Student: A tyrosine sits next to a lysine on one helix of the site. What protein is this, and how does the binder meet it?

The target sequence: MSQYKELGSFIDRTYKVVRQDLINRFKNAGVDITPEQWVILNKLSEKDMFQTDLASMSFRDKPTVSRIVDLLVKKNLVERIRDKLDGRKYHVKITPKGNNVIRKATPAVEASRKLGWTNLSDQEYETLIATLDKIFTNYSERDS

The starting minibinder: MSKLEKMSEKVKELVAERLKKVSDFSKEYKEELEDAFLYFSYAEIEQNFDIEVDILIEEHEDDEEKLIEALNKAFEKAVKKLEALKEAIEQ

The predicted pose of the binder on its target:
């Protein structure tokens, strides 16, 4: 049972320091978005998406994602476009201003990742990712 | 963050105080927990409050009175969740 407690604290404290590092780097770079906004904006820089797909891909609840998209729309970083086949659905599309924000944010994100990989071998990194993926799968595919 | 820095000192102090109180509450109980599910339950409440604060600041950037009201509501909700989890554990 102690390994489960240690897992929780290790994941939680790692998440917190990584998130705070990115916040600080965005502030220093003059990038006016949160890490949560960056995740959504970065997905949209790759392709237009239905808003419901953004929630699935971000692993966040739909009401929170909707509010984040609202803020991105308010800042003119994304826009909602009615689907031509079903007027009740919206695609979310990144704007040119949003792409510029991603361009400005990218060096900060890369610097944060480089910091996090300090003193890690390629094998240590790959083993960590594989292990986290196994743990994720164990929780995601269990019967309730 | 830059939007918070433009607000009055009263709002900045209130945001910092609310973030700290939720964090302190969560930390007090997480350090004694051996159950990973209960640990993550406290951590999730704290994380969701941190994210909610960031959202509220941007939603109410032009109206400090509405921000204070929304922040207090979100704080009370987060504290109620933490207290409910504490009571469930102590049974």
């Amino acid at each position: 049972m102690s390994q489960y407690k240690e897992l929780g604290s290790f994941i939680d404290r790692t998440y917190k320091v990584v998130r705070q590092d990115l916040i600080n780097r965005f502030k220093n770079a003059g990038v006016d978005i949160t890490p949560e906004q960056w995740v959504i904006l970065n997905k949209l820089s790759e392709k237009d998406m239905f808003q419901t797909d953004l929630a699935s891909m971000s692993f966040r609840d739909k009401p929170t994602v909707s509010r984040i998209v609202d803020l991105l729309v308010k800042k003119n970083l994304v826009e909602r476009i009615r689907d031509k086949l079903d007027g009740r659905k919206y695609h979310v599309k990144i704007t040119p201003k949003g792409n510029n924000v991603i361009r400005k944010a990218t060096p900060a994100v890369e610097a944060s990742r480089k910091l996090g990989w300090t003193n890690l071998s390629d094998q240590e990194y790959e083993t960590l990712i594989a292990t986290l993926d196994k743990i994720f799968t164990n929780y995601s595919e269990r019967d309730s | 963050m830059s939007k918070l820095e433009k607000m009055s000192e009263k709002v900045k102090e209130l945001v910092a105080e609310r973030l700290k109180k939720v964090s302190d509450f969560s930390k007090e109980y997480k350090e004694e927990l051996e159950d990973a599910f209960l640990y993550f339950s406290y951590a999730e409440i704290e994380q969701n409050f941190d994210i909610e604060v960031d959202i509220l600041i941007e939603e109410h950037e032009d109206d400090e009175e509405k921000l204070i009201e929304a922040l207090n509501k979100a704080f009370e909700k987060a504290v109620k969740k933490l207290e409910a989890l504490k009571e469930a554990i102590e049974q």

Tutor: The target is a MarR-family DNA-binding transcriptional regulator from the Bacteroidota/Chlorobiota group. The 91-residue binder meets it mainly through binder helix 2. Every structure and binding outcome here comes from computation rather than experiment. Each design modifies the best so far, called the parent.

Student: Should Glu52→Thr + Asp54→Glu be considered a gain-of-binding design?

Tutor: No, a large loss is predicted. On helix 2, Thr52 gives up the salt bridge to target Arg67. Glu54 still pairs with target Arg19 but leaves target Thr34. Either change could be responsible.

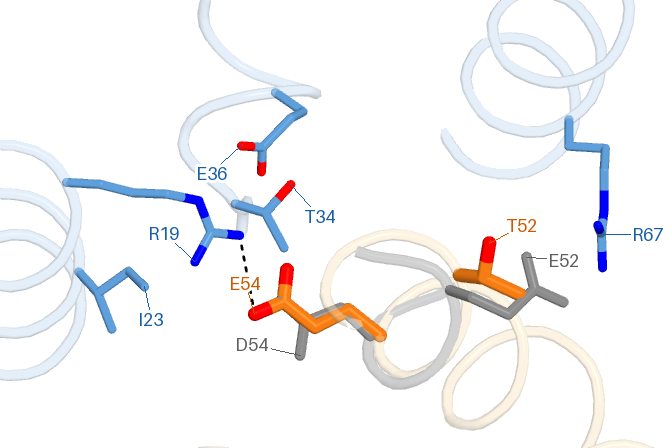
Asp54→Glu + Glu52→Thr near target Arg19, Thr34 and Arg67, with old side chains gray, new ones orange and target residues blue. Each close-up shows one of several predicted models, with close polar atoms joined by dashes; a bond that most other predictions lack is treated as absent in the text.

Student: What does Lys3→Ala + Met7→Arg + Glu34→Asp + Gln47→His do to binding?

Tutor: It strengthens predicted binding and becomes the parent. His47, on helix 2, stays against target Tyr15 and adds a hydrogen bond to target Asp12. In the loops, Ala3 drops a salt bridge to target Asp32, Asp34 only grazes target Lys5, and position 7 remains unengaged. The new bond may help, but no substitution is isolated.

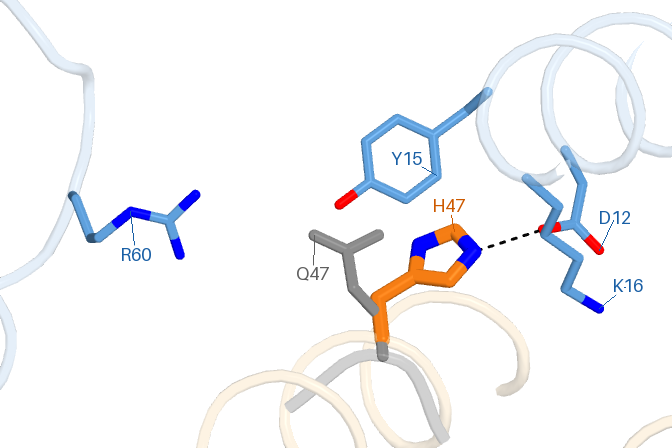
Gln47→His near target Asp12 and Tyr15.

Student: Does Lys30→Glu + Glu58→Asp improve affinity?

Tutor: No, predicted affinity drops sharply. Reversing the charge at helix 1 position 30 removes a salt bridge to target Asp12. On helix 2, the shorter Asp58 still reaches target Gln37, Leu71 and Lys75 but loses the backbone hydrogen bond with target Lys74.

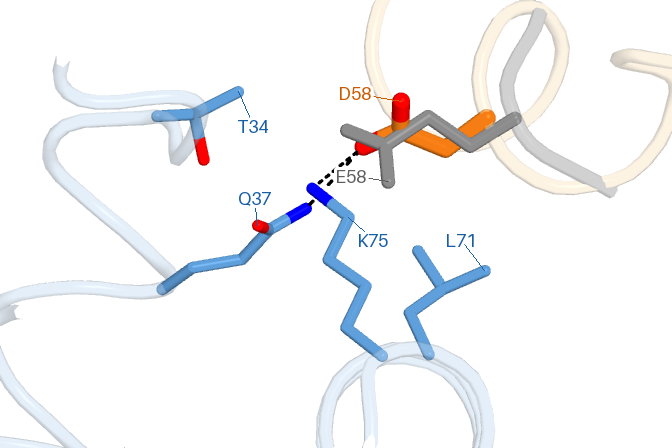
Glu58→Asp near target Gln37, Leu71 and Lys75.

Student: Is Glu31→Tyr + Glu46→Trp a gain-of-binding design?

Tutor: No, it is expected to lose binding. Tyr31, on helix 1, forfeits a backbone hydrogen bond with target Lys5. Trp46, on helix 2, rests against target Asp12 and Lys16 but cannot replace glutamate's salt bridge to that lysine. Binder Lys30 also loses its bridge.

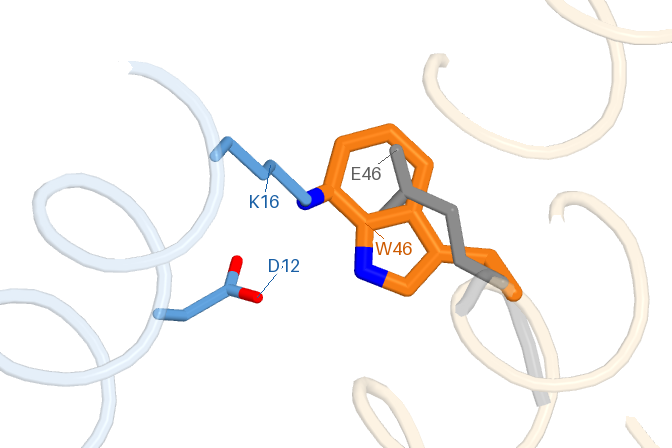
Glu46→Trp beside target Asp12 and Lys16.

Student: What does Met1→Lys + Tyr39→His do?

Tutor: Nothing notable; modelled binding holds steady, and the parent stays. Either residue at the binder's start only brushes target Asp32. His39, on helix 2, covers target Gly8, Ser9 and Asp12 as tyrosine does, and its added hydrogen bond to Asp12 brings no evident benefit.

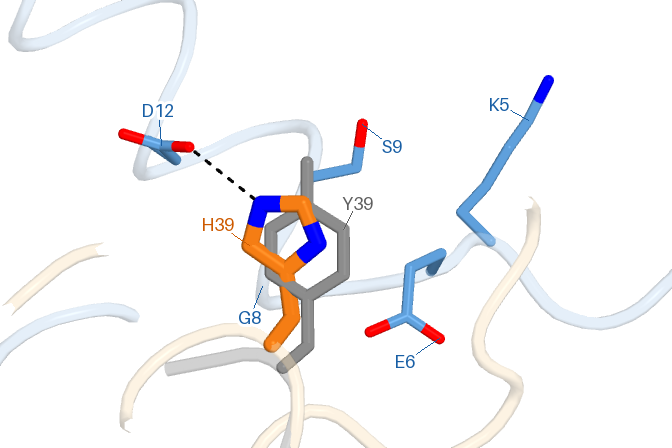
Tyr39→His beside target Gly8, Ser9 and Asp12.

Student: Does affinity improve with Asp54→Ala + Glu58→Val?

Tutor: No, computed affinity falls steeply, and the binder cannot be placed reliably. The parent's acids pair with target Arg19 and Lys75, respectively, which small nonpolar side chains cannot do. That is a likely cause.

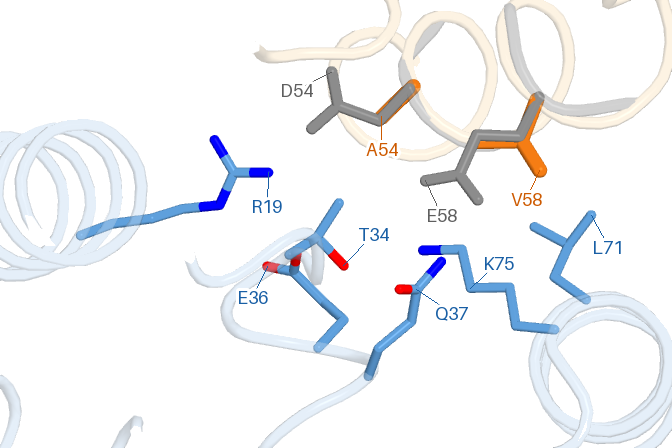
Glu58→Val + Asp54→Ala, overlaid on the parent's pose, near target Arg19 and Lys75.

Student: Does Ser2→Arg + Glu58→Asn count as a gain?

Tutor: No, it loses much of its predicted binding. Arg2, in the opening loop, merely skims the target. Neutral Asn58 lacks the salt bridge to target Lys75 and the hydrogen bond to target Gln37, suggesting that charge matters here.

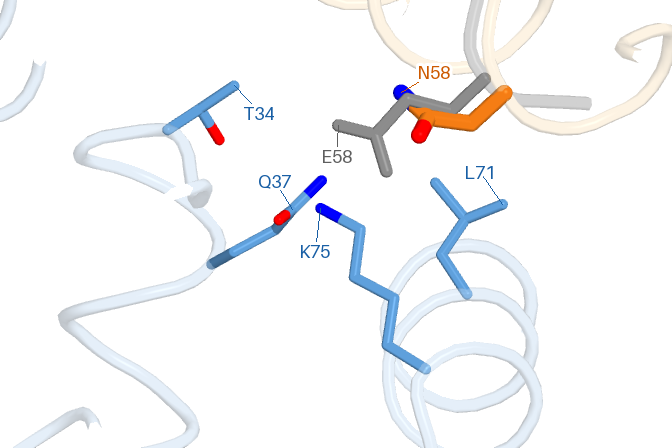
Glu58→Asn near target Gln37 and Lys75.

Student: How does Lys30→His + Glu46→Tyr affect binding?

Tutor: It weakens predicted binding. The salt bridges to target Asp12 and Lys16 disappear, although Tyr46 still touches that lysine. A new bridge from binder Asp50 to target Arg19 apparently fails to compensate.

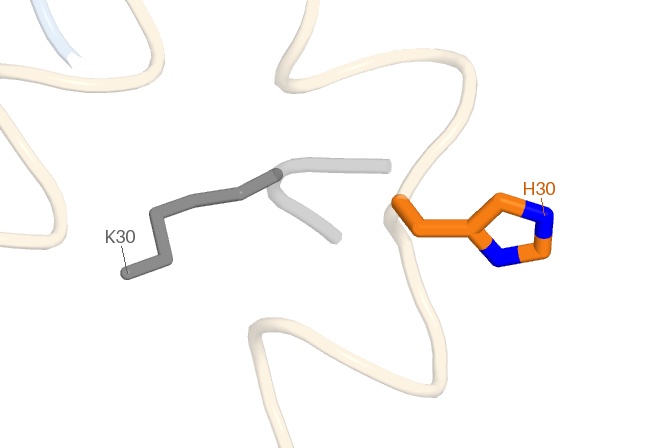
Lys30→His, with the parent overlaid on the new pose and no target residue near enough to draw.

Student: Tell me whether Ala43→Leu + Glu58→Asp improves affinity.

Tutor: No, expected affinity drops greatly. Leu43, on helix 2, touches target Asp12 as alanine does. Asp58 again misses the backbone hydrogen bond with target Lys74, so reach may matter alongside charge.

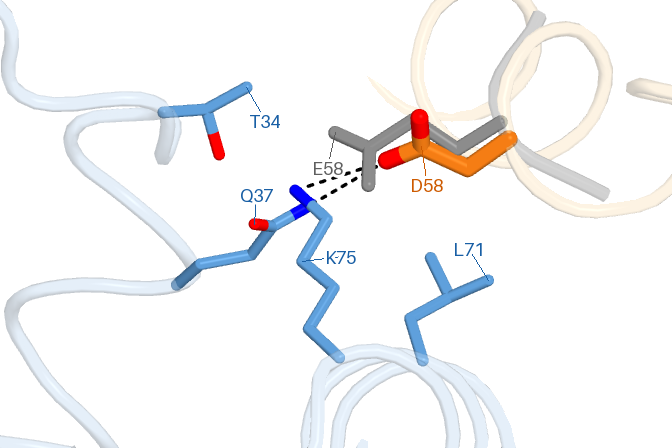
Glu58→Asp beside target Thr34, Gln37, Leu71 and Lys75.

Student: Should Tyr39→His + Glu58→Trp be considered a gain?

Tutor: No, the modelled loss is large. Trp58 lies against target Asp32, Leu71 and Lys75, without glutamate's salt bridge or its hydrogen bond to target Gln37. Binder Asp54 also loses its bridge to target Arg19. Since His39 appears in an earlier neutral design, tryptophan is the likelier cause.

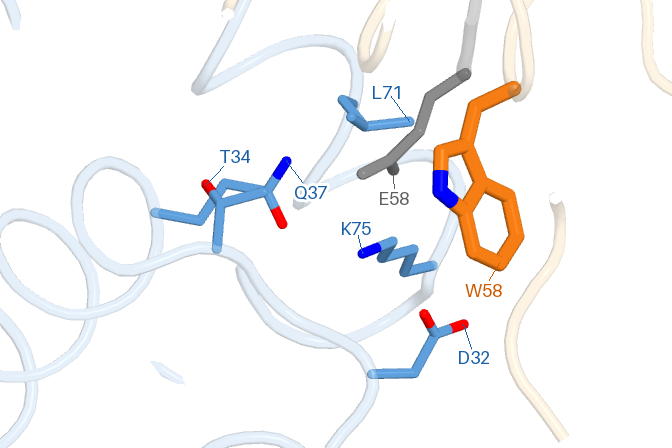
Glu58→Trp near target Asp32, Leu71 and Lys75.

Student: What does Leu38→Gln + Phe40→Leu do to binding?

Tutor: It strengthens computed binding, and both helix 2 substitutions carry forward. Position 38 has no lasting target contact either way. Leu40 keeps phenylalanine's contacts with target Gly8 and Ile11, while binder Asp34 and Ala36 settle against target Lys5 and Leu7, respectively. The smaller side chain may allow a closer fit.

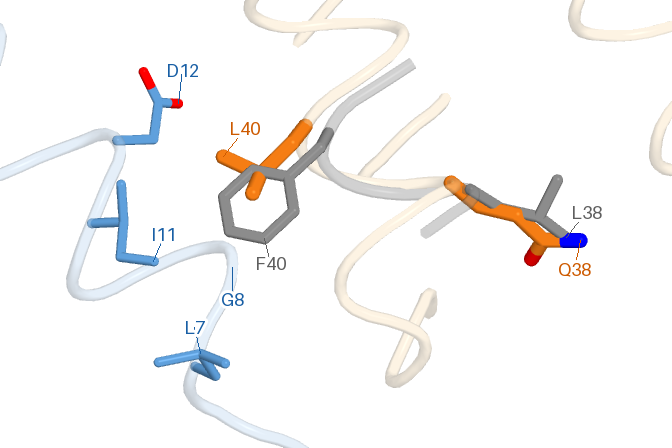
Phe40→Leu + Leu38→Gln, with target Leu7, Gly8 and Ile11.

Student: Does Lys27→Glu + Ile45→Val raise affinity?

Tutor: No, predicted affinity drops. Helix 1 position 27, previously unengaged, now pairs with target Lys16 but also approaches target Asp12, where repulsion may offset the gain. Position 45, on helix 2, stays out of contact, and binder Asp34 leaves target Lys5.

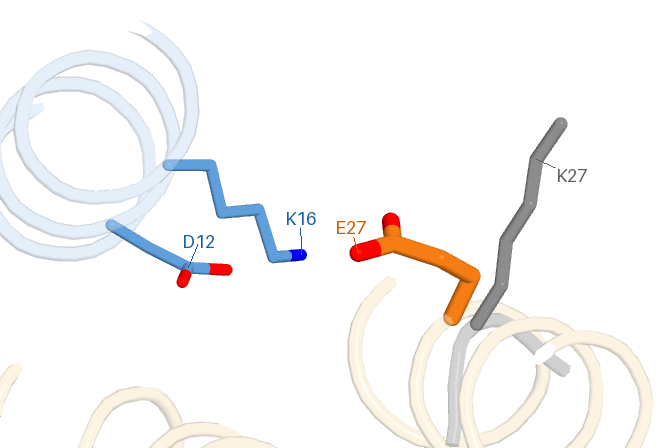
Lys27→Glu near target Asp12 and Lys16.

Student: Is Met1→Tyr + Ile55→Tyr a gain-of-binding design?

Tutor: No, a heavy loss is predicted. Tyr55, on helix 2, retains isoleucine's contacts with target Arg67 and Leu71 and adds target Asp70, while Tyr1 reaches target Thr34. However, binder Glu5 loses its salt bridge to target Lys27. The bulky rings may disturb the fit despite their added contacts.

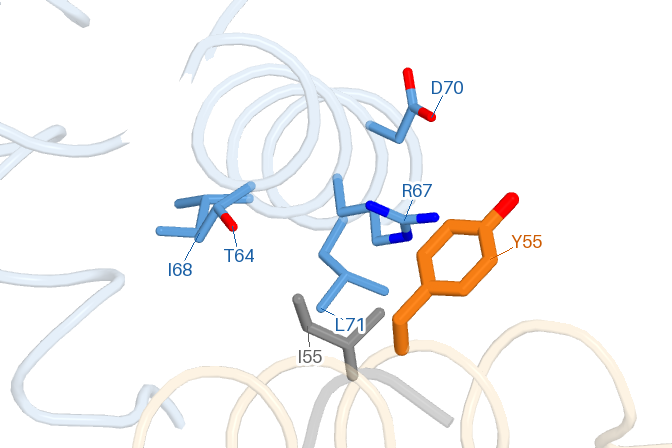
Ile55→Tyr near target Arg67, Asp70 and Leu71.

Student: What does Asp34→Glu + Leu40→Phe + His47→Gln + Glu61→Lys do?

Tutor: It weakens modelled binding. The reversions at 34, 40 and 47 keep their contacts, and Gln47 adds a hydrogen bond to target Tyr15. Charge reversal at loop position 61 removes a salt bridge to target Lys74, and binder Glu58 loses its backbone hydrogen bond there too.

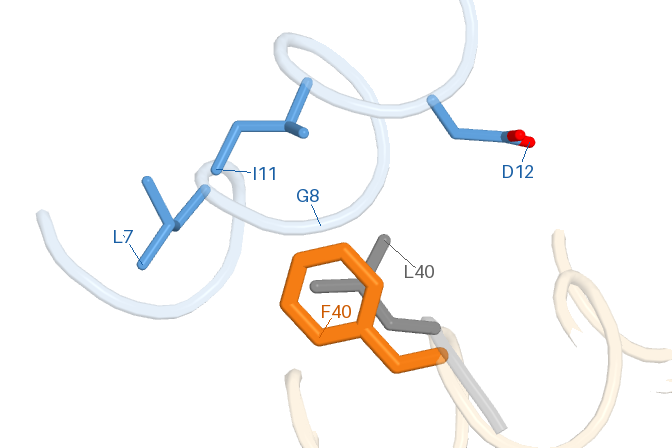
Leu40→Phe beside target Gly8 and Ile11.

Student: Does just His47→Gln + Glu61→Lys improve affinity?

Tutor: No, computed affinity drops here too. Gln47 still lies against target Tyr15, but the same links to target Lys74 vanish. That points toward Lys61 without isolating it.

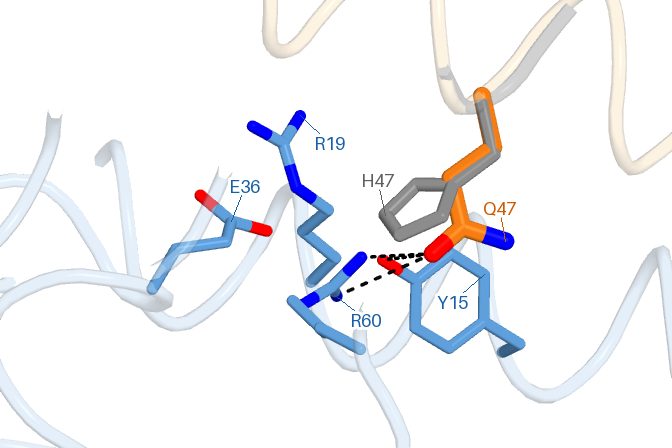
His47→Gln near target Tyr15 and Arg19.

Student: Should Glu5→Trp + Glu58→Lys count as a gain?

Tutor: No, predicted binding is far weaker, and no dependable arrangement emerges. In the parent, loop residue Glu5 pairs with target Lys27, and Glu58 with target Lys75. Neither replacement can do so, and Lys58 would plausibly be repelled.

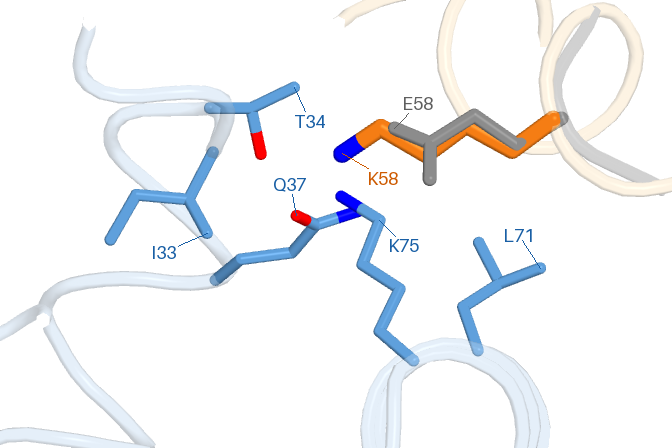
Glu58→Lys, overlaid on the parent's pose, near target Gln37 and Lys75.

Student: How does Phe37→Pro + Ser41→Ala affect binding?

Tutor: It strengthens predicted binding and becomes the parent. Pro37 meets target Tyr139, whereas phenylalanine has no stable partner. Position 41 remains out of contact. Proline can be tolerated near a helix's start and alanine favors helices, so the pair may also suit helix 2 itself.

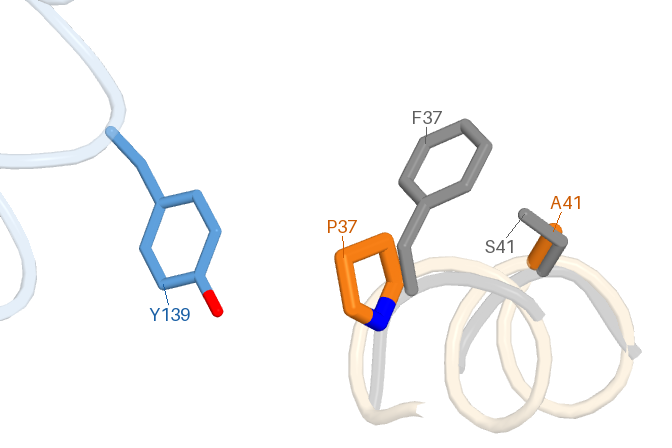
Phe37→Pro + Ser41→Ala, with target Tyr139.

Student: Does Pro37→Val + Leu40→Ala + Glu46→Asp + Glu58→Asp improve affinity?

Tutor: No, expected affinity falls sharply. Val37 loses target Tyr139, and Ala40 no longer reaches target Gly8 and Ile11. Both shortened acids keep their salt bridges, and Asp58 here retains even the backbone hydrogen bond. Lost nonpolar contact may therefore contribute, and that bond cannot explain every Asp58 result.

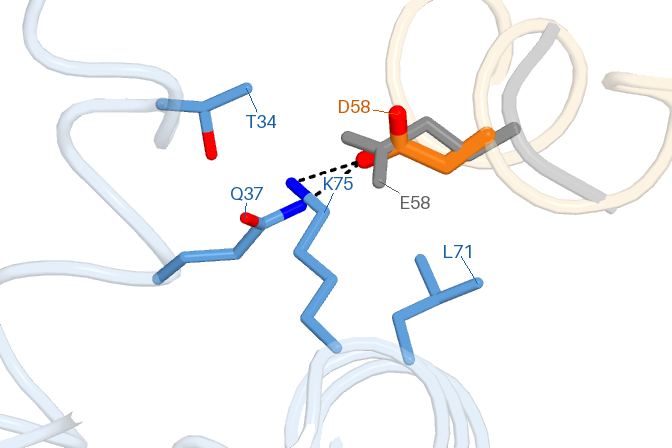
Glu58→Asp among target Gln37, Leu71 and Lys75.

Student: Which design is best overall?

Tutor: The one carrying Lys3→Ala + Met7→Arg + Glu34→Asp + Phe37→Pro + Leu38→Gln + Phe40→Leu + Ser41→Ala + Gln47→His, which is predicted to bind far better than the start.

Its sequence: MSALEKRSEKVKELVAERLKKVSDFSKEYKEELDDAPQYLAYAEIEHNFDIEVDILIEEHEDDEEKLIEALNKAFEKAVKKLEALKEAIEQ

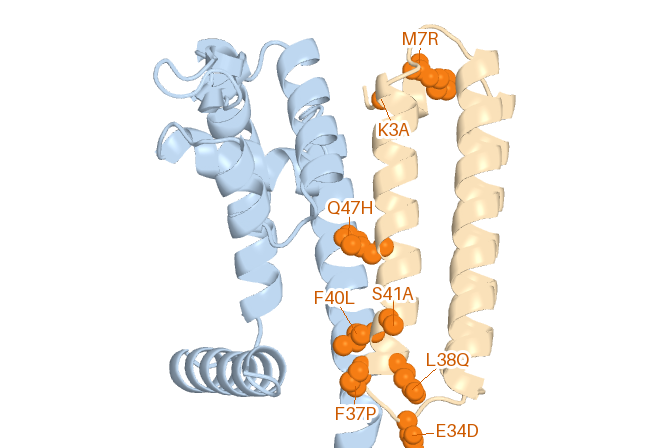
The whole final complex, target pale blue and binder pale orange, with side chains that differ from the start as orange spheres.

Student: What does this target want from a binder?

Tutor: The predictions favor acids facing its basic residues: binder Glu5 with target Lys27, Glu46 with Lys16, Asp54 with Arg19, Glu52 and Glu59 with Arg67, Glu58 with Lys75, and Glu61 with Lys74. Binder Lys30 complements target Asp12. Glu58 stands out, since every design replacing it fares far worse, though it never changes alone.

They also favor a close fit along helix 2: proline at 37 against target Tyr139, tyrosine or histidine at 39 over target Gly8, leucine at 40 against target Ile11, histidine at 47 beside target Tyr15, and isoleucine at 55 against target Leu71. These preferences are inferred from grouped substitutions. The predictions argue against neutralizing or reversing the paired charges, shortening Glu58, trimming Leu40 to alanine, or trading salt bridges for large aromatic rings.